The target is a bacterial SnoaL-like domain-containing protein; the sequence shown may be one domain of it.

Target sequence: MSIASTQEYNAVIDVLHKYLEGSNGNVELLKEAFHDNAIINGRPIQALYDAVVRKGQINSTSRVDYLDIVGNVASARTVIENWHGYNFVEYQHLVKDKNGWKITSKTYTEIKLD

Starting nanobody sequence: QVQLQESGGGLEQPGGSLRLSCATSGVTSTSHVLGWYRQAPGKQRELVATFRRDGRPGYADFVEGRFTISRDNAKNTVYLQMNGLRPEDTAVYYCHADLGDFNDPFGNDYWGQGTQVTVSS

This is the structural model for those sequences.
Amino acid sequence: MSIASTQEYNAVIDVLHKYLEGSNGNVELLKEAFHDNAIINGRPIQALYDAVVRKGQINSTSRVDYLDIVGNVASARTVIENWHGYNFVEYQHLVKDKNGWKITSKTYTEIKLD
Amino acid sequence: QVQLQESGGGLEQPGGSLRLSCATSGVTSTSHVLGWYRQAPGKQRELVATFRRDGRPGYADFVEGRFTISRDNAKNTVYLQMNGLRPEDTAVYYCHADLGDFNDPFGNDYWGQGTQVTVSS
């Protein structure tokens, strides 16, 4: 088992940042982060795109708590705060293919902040 | 059925104040997210202020302490007190309710018809 290079680490981080910033109201940036067939809590990714378009612009606060990369797959835990009145903890799963890293699934749940 | 009706918009001078009201029905104290959004001509709708599911207020950065969200549960009304108004605050302001829950926060948005706020330049 090998450890991802800094270059690979930054490539995955960039995709996660596209997701986090895109969720603030930039649906085209979201589409760059997600695989076309991505699912969120068992639902098609289109549900998120529609919600972002419908709800519009925000300035959420976010971070990446955890990132694990093995070969061409990765898992991350992210937190997003003040997303249209919600705070979420989220688990992201990514794959790298010929087009780069893409999020293929996300699961999430609401959290309380201290 | 959920109904949201805004009032209190109008024309104001820079530095002035307005109080927006949103009369709600079909929304209970257990409804999860209530708040205010705005949309200026040619711009994307944006969050202004919200009561989060834990009841605490949240504000967009551009508010900069000038606006205050409040509620009167006995009257089923949500308010937005807007002070220090600027020309950039000119927009239609929408009352919003999200009755989503932990399993479905995406598909339960309800919007009022909007109230115009105009701040002269």

Every structure and every effect on binding described here was computed by a structure prediction model, which scored the modelled interfaces; nothing was measured.

The first mutation was D98L, in CDR3 of the nanobody (residues are numbered sequentially along each chain, not by an antibody scheme). The D98L mutant showed far poorer predicted binding, so the parent sequence was kept. In the parent, Asp98 formed a salt bridge with the target's Lys55, and it hydrogen-bonded to and packed against the target's Tyr86. With leucine, the model could not settle on a reliable placement of the binder. Leucine has neither charge nor polarity, so it could not have replaced the salt bridge or the hydrogen bond, which probably explains much of the loss.

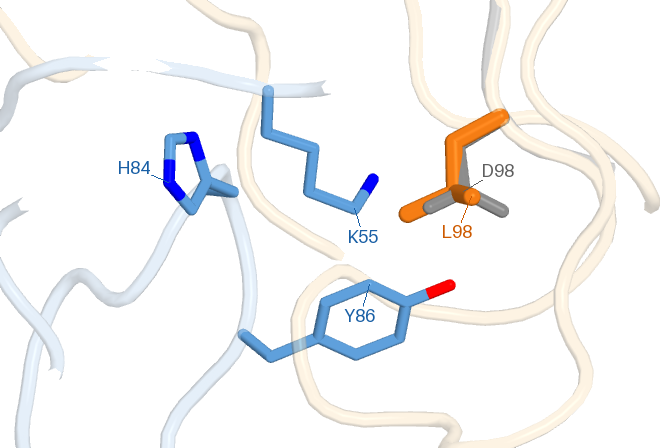
Close-up of D98L laid onto the earlier design's pose, with the old side chain in gray, the new one in orange and the target's Lys55, His84 and Tyr86 in blue. Only one of the repeated predictions is pictured each time, with dashes for its possible hydrogen bonds; the description keeps to bonds found in a majority of the models.

Next came V33Y, in CDR1. Should the binder carry V33Y, its affinity for the target would be expected to fall dramatically, and the mutation was not carried forward. Val33 had been a compact, nonpolar residue resting against the target's Gly85 and Tyr86. The tyrosine mutant gave no dependable pose, so its new contacts can't be read. My inference is that the much larger side chain was hard to accommodate where valine had fitted.

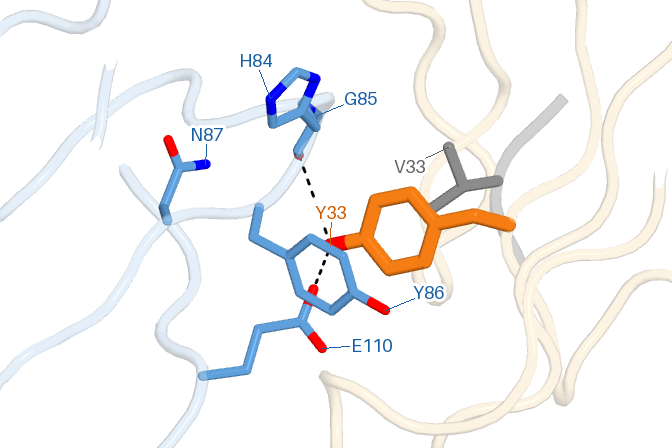
Close-up of V33Y, with the target's His84, Gly85, Tyr86, Asn87 and Glu110 drawn.

P105G was a CDR3 mutation, again made in the starting sequence. I'd call P105G neutral for binding the target, as far as the prediction goes, and the parent sequence stood. Pro105 had packed against three aromatic residues of the target, Tyr86, Phe88 and Tyr108. Glycine, with no side chain to offer, kept only light contact with Lys55, Trp83 and Tyr86. The loss of that packing would suggest a penalty, yet none appeared, and the contacts don't say why.

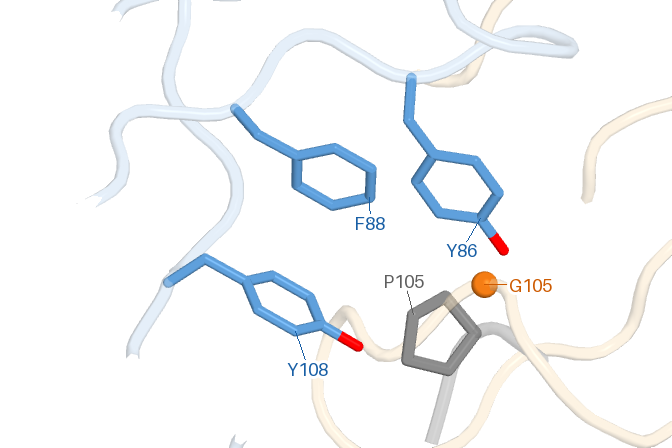
Close-up of P105G, with the target's Tyr86, Phe88 and Tyr108 drawn.

N103Q lengthened a polar CDR3 side chain. The likely effect of N103Q, by the model's reckoning, was that binding got neither stronger nor weaker, so the parent sequence was retained. Asn103 had only grazed the target's Arg43. Gln103 did much the same, adding a slight touch on Tyr108. Both side chains are polar and uncharged, and neither made a substantial contact, which fits the flat result.

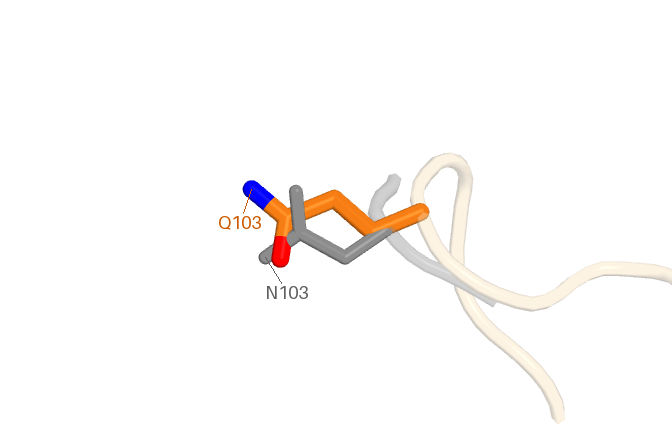
Close-up of N103Q; no target residue is close enough to be drawn.

D98Y returned to the CDR3 aspartate. The D98Y mutant showed far poorer binding in the prediction, and Asp98 stayed in the parent. Tyrosine is polar at its tip and could in principle hydrogen-bond, but it carries no negative charge with which to answer the target's Lys55. Once again the model found no trustworthy pose. The missing charge is the plainest inference, since leucine lacked it too.

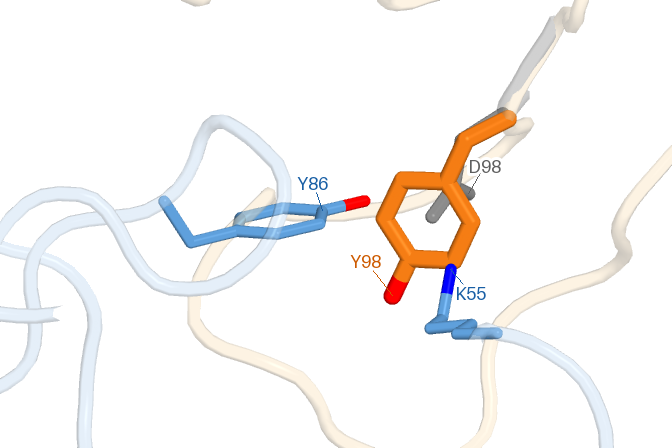
Close-up of D98Y laid onto the earlier design's pose, with the target's Lys55 and Tyr86 drawn.

D109Q changed another CDR3 aspartate. Should the binder carry D109Q, its affinity for the target would be predicted to fall steeply; the parent sequence was left alone. Asp109 had made salt bridges with two basic residues of the target, Arg54 and Lys55, and had packed against the lysine. Glutamine is polar but neutral, so it could not keep either salt bridge. The mutant had no reliable modelled placement, and the lost charge probably contributed to that.

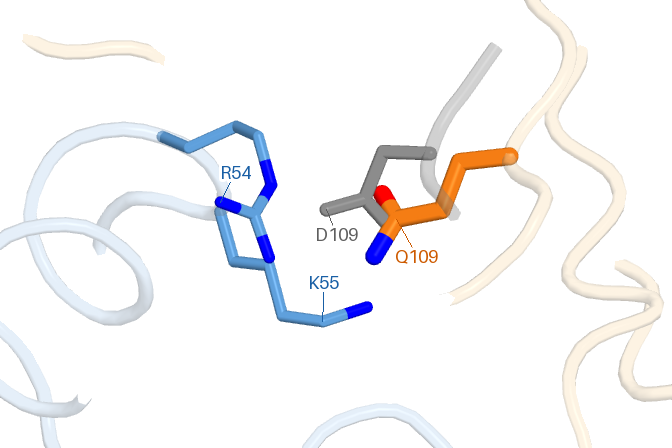
Close-up of D109Q, with the target's Arg54 and Lys55 drawn.

F106E put an acid in place of a CDR3 aromatic. I'd call F106E neutral for binding the target, on the computed ranking, and it was not adopted. This is surprising. Phe106 had packed against the target's Leu48, Ala51, Trp83 and Tyr108, while its own backbone hydrogen-bonded to Arg54. Glu106 held no steady contact with the target at all. Losing a largely nonpolar contact should have cost something, and the contacts don't explain why the prediction barely moved.

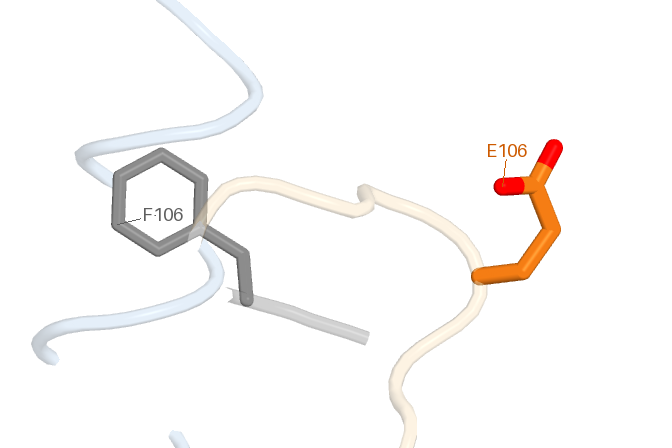
Close-up of F106E, with the old binder laid onto the new pose; no target residue is close enough to be drawn.

D98V tried a smaller nonpolar residue in place of Asp98. The likely effect of D98V was that binding got much weaker, according to the model, and the parent sequence was unchanged. Valine is closer to aspartate in size than leucine or tyrosine is, yet it too left the binder without a dependable pose. That makes bulk alone an unlikely explanation. What all three replacements lacked was a negative charge for the target's Lys55.

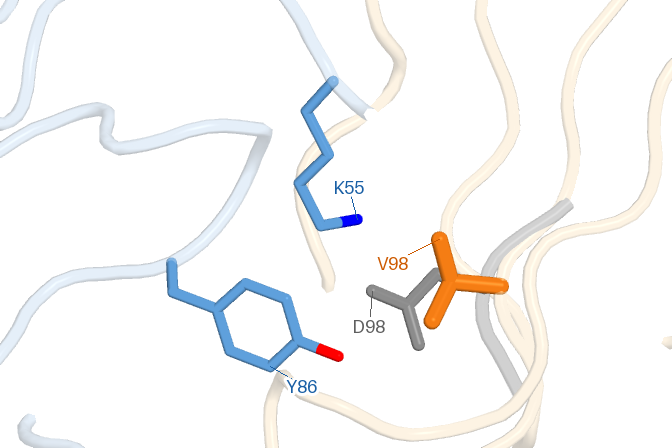
Close-up of D98V, with the target's Lys55 and Tyr86 drawn.

F102D replaced a CDR3 phenylalanine with an acid. The F102D mutant showed better predicted binding and became the new parent sequence. Phe102 had made only glancing contact with the target's Tyr108, Thr109 and Glu110, so little packing was given up. The new contact, however, looks unfavorable: Asp102 sat near Glu110, which carries the same negative charge. The listed contacts therefore don't account for the gain.

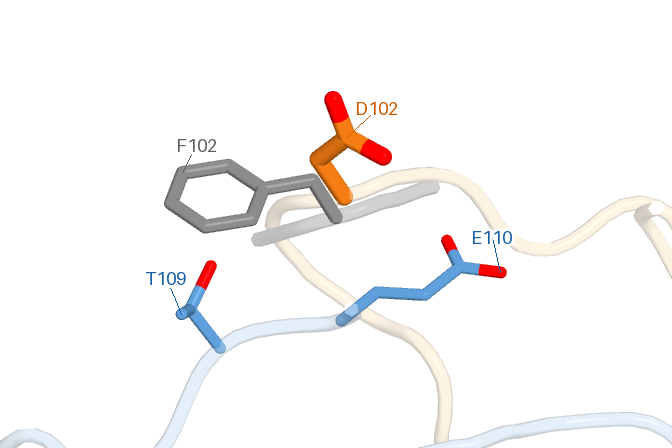
Close-up of F102D, with the target's Thr109 and Glu110 drawn.

N103D was made in the parent sequence now carrying Asp102. Should the binder carry N103D, its affinity for the target would be expected to hold steady, so Asn103 was kept. Asn103 had barely met the target's Arg43; in the mutant, the residue's own backbone hydrogen-bonded to that arginine. The close approach of Asp102 to the target's Glu110 also disappeared. Although Asp103 is acidic and Arg43 basic, no salt bridge formed between them, which may be why the added charge brought no benefit.

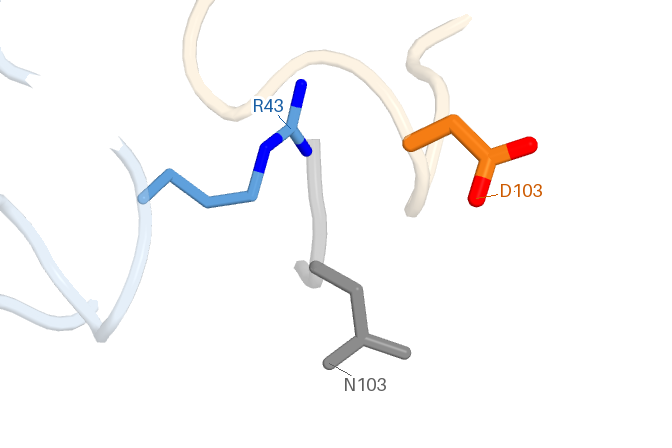
Close-up of N103D, with the old binder laid onto the new pose and the target's Arg43 drawn.

R52N shortened a CDR2 side chain and removed its positive charge. I'd call R52N a winner for binding the target, in prediction, and it was carried forward alongside Asp102. In the parent, Arg52 had hydrogen-bonded to the target's Asn82 and packed against Gly85. Asn52 kept only the packing on Gly85. Binding was thus predicted to improve even as a hydrogen bond was lost, and one plausible reading is that the long, charged side chain was poorly suited to this spot.

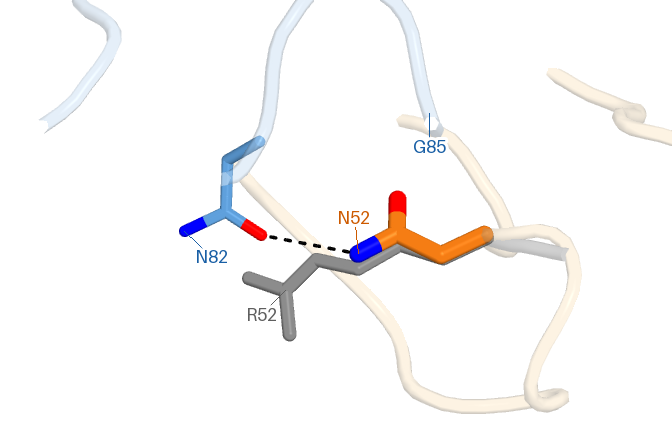
Close-up of R52N, with the target's Asn82 and Gly85 drawn.

N52G took the same CDR2 position down to no side chain at all. The likely effect of N52G was that binding got stronger again, by the model's estimate, and Gly52 entered the parent sequence. Asn52 had packed against the target's Gly85, whereas Gly52 only brushed it. Two successive reductions in size had now each been predicted to help, which suggests that the binder's backbone sits best here with little or nothing projecting from it.

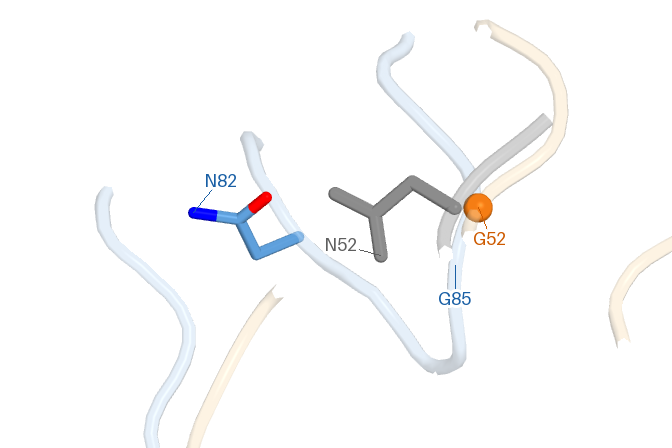
Close-up of N52G, with the target's Asn82 and Gly85 drawn.

G52F placed a large aromatic at that position. The G52F mutant showed poorer predicted binding, and the parent sequence kept its glycine. Phe52 gained plenty of contact, packing against the target's Asn82, Gly85, Tyr86 and Asn87. Elsewhere, Gln44 lost its packing on Gly56, and Arg53 lost a backbone-to-backbone hydrogen bond with Gly85. The bulk of the phenylalanine may have disturbed these neighboring contacts, at a cost greater than its own packing repaid.

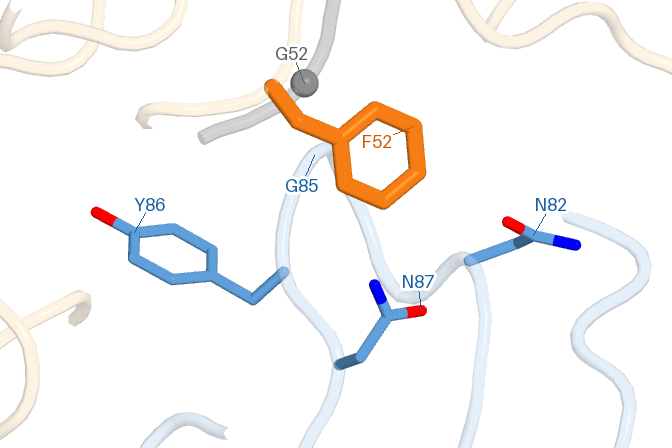
Close-up of G52F, with the target's Asn82, Gly85, Tyr86 and Asn87 drawn.

R53N altered the neighboring CDR2 residue. Should the binder carry R53N, its affinity for the target would be predicted to fall, and Arg53 was retained. Arg53 had formed a salt bridge with the target's Glu110 and packed against both Glu110 and Tyr86. Asn53 still packed against Tyr86, kept the backbone pairing with Gly85 and hydrogen-bonded to Glu110, but being neutral it could not form the salt bridge. That is the likeliest cause, though Asp104 in CDR3 also lost its salt bridge with the target's Arg43.

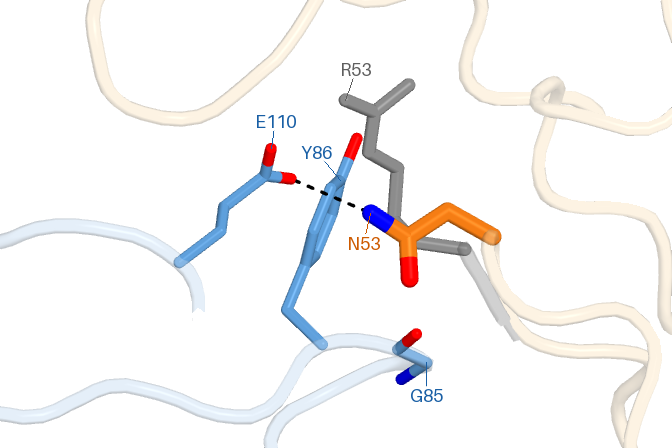
Close-up of R53N, with the target's Gly85, Tyr86 and Glu110 drawn.

P105V revisited the CDR3 proline. I'd call P105V neutral for binding the target, again only as a prediction, and the proline stayed. Val105 packed against the same target residues, Tyr86, Phe88 and Tyr108, and its own backbone added a hydrogen bond to Tyr108. Meanwhile, Phe106 lost its backbone hydrogen bond to Arg54. One nonpolar side chain had taken over from another, and the gains and losses around it may simply have balanced.

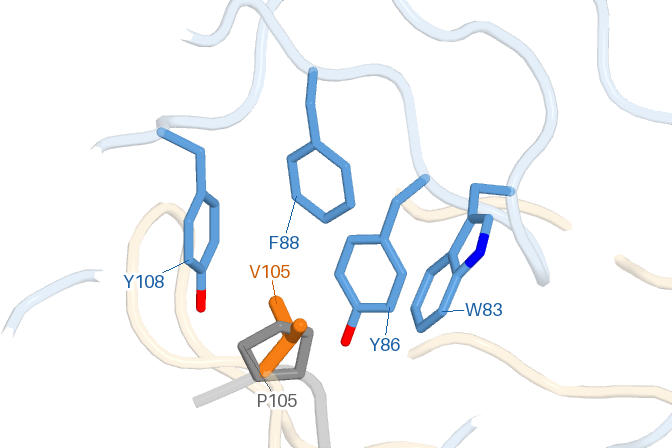
Close-up of P105V, with the target's Trp83, Tyr86, Phe88 and Tyr108 drawn.

D98F brought a large aromatic to position 98. The likely effect of D98F was that binding got much weaker, in the model's view, and the aspartate was kept. Here the contacts could be read: Phe98 packed against the target's Lys55 and Tyr86, but the salt bridge and the hydrogen bond were both gone. Packing against the same two residues evidently did not compensate in the prediction, probably because a nonpolar ring cannot pair with the lysine's charge.

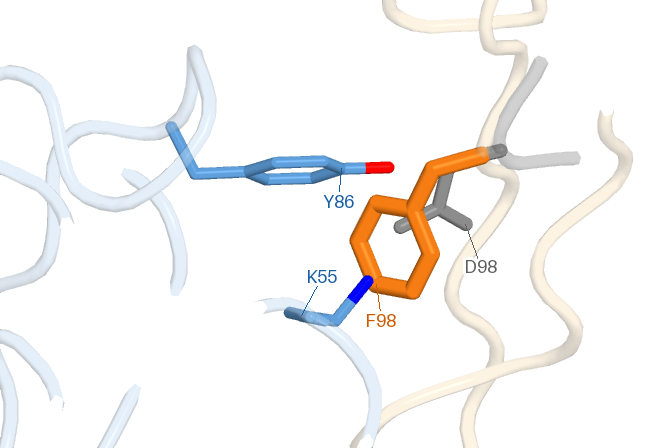
Close-up of D98F, with the target's Lys55 and Tyr86 drawn.

D98N swapped the aspartate for its neutral near-twin. The D98N mutant showed poorer predicted binding, though the drop was less severe than with the other replacements at this position, and the parent sequence held. Asn98 kept the hydrogen bond to the target's Tyr86 but lost the salt bridge with Lys55 and the packing on Tyr86. Since the two side chains are nearly the same size, the missing charge is the likeliest reason for the loss, while the surviving hydrogen bond may have softened it.

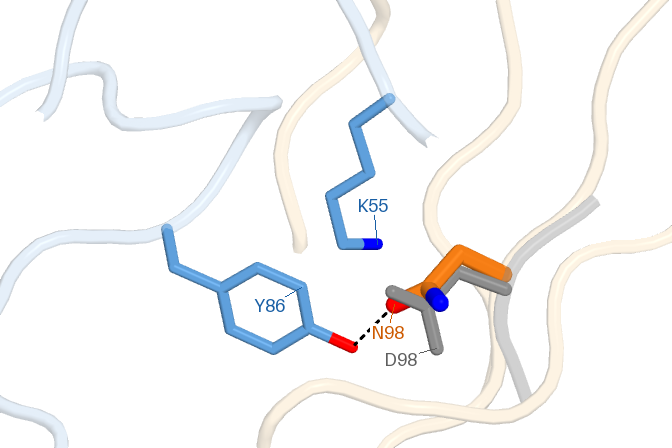
Close-up of D98N, with the target's Lys55 and Tyr86 drawn.

G100D added an acidic side chain to CDR3. Should the binder carry G100D, its affinity for the target would be expected to hold steady, so Gly100 remained. The glycine had only skimmed the target's Tyr86. Asp100 packed against Tyr86 and Phe88, and its own backbone hydrogen-bonded to Tyr86. In exchange, Arg53 lost its backbone pairing with Gly85 and its packing on Tyr86 and Glu110, a trade that may explain the level result.

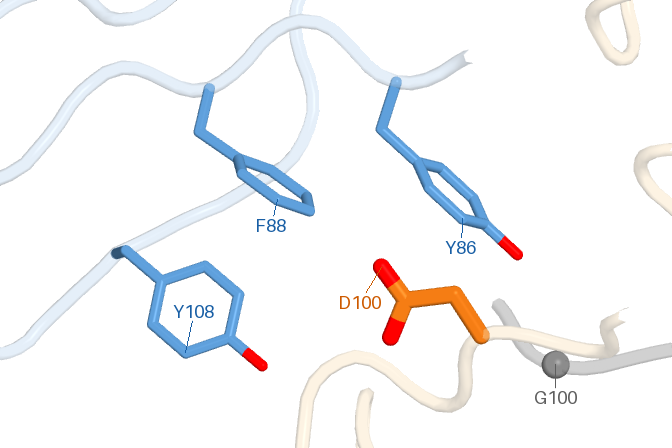
Close-up of G100D, with the target's Tyr86, Phe88 and Tyr108 drawn.

The best design overall was therefore the parent sequence carrying F102D and, at position 52, glycine in place of the original arginine. It was predicted to bind far better than the starting nanobody.

Final nanobody sequence: QVQLQESGGGLEQPGGSLRLSCATSGVTSTSHVLGWYRQAPGKQRELVATFGRDGRPGYADFVEGRFTISRDNAKNTVYLQMNGLRPEDTAVYYCHADLGDDNDPFGNDYWGQGTQVTVSS

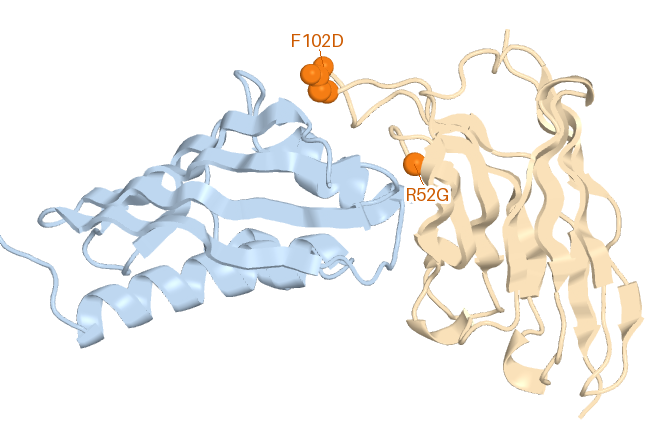
The whole final complex, with the target in pale blue, the binder in pale orange and the side chains that differ from the start as orange spheres.

Taken together, the predictions favor a binder that meets this target's charged residues with opposite charges. Position 98 gave the clearest lesson: it wants an aspartate facing the target's Lys55 and Tyr86, because leucine, valine, tyrosine and phenylalanine were all far worse, and even asparagine fell short. Position 109 also appears to need its acid, near Arg54 and Lys55, though only glutamine was tried. At position 53 an arginine suits Glu110 better than asparagine does, with the caveat that other contacts shifted in that mutant.

Size matters beside Gly85. Position 52 favored glycine over asparagine, and asparagine over arginine, while phenylalanine was worse than glycine despite its many contacts. Position 33 favored compact, nonpolar valine over tyrosine, on the strength of a single test.

Aspartate was preferred to phenylalanine at position 102, but its nearness to Glu110 leaves the reason open. Positions 100, 103, 105 and 106 tolerated the changes tried, so their contacts are weaker guides to design. The framework contacts, including those of Tyr37, Gln44, Arg45 and Leu47 with the target's Gly25, Gln57, Ile58 and His84, were never tested by mutation.

What the predictions advise against is neutralizing the acids at 98 and 109, putting bulk at 33 or 52, and assuming that more contact means stronger binding.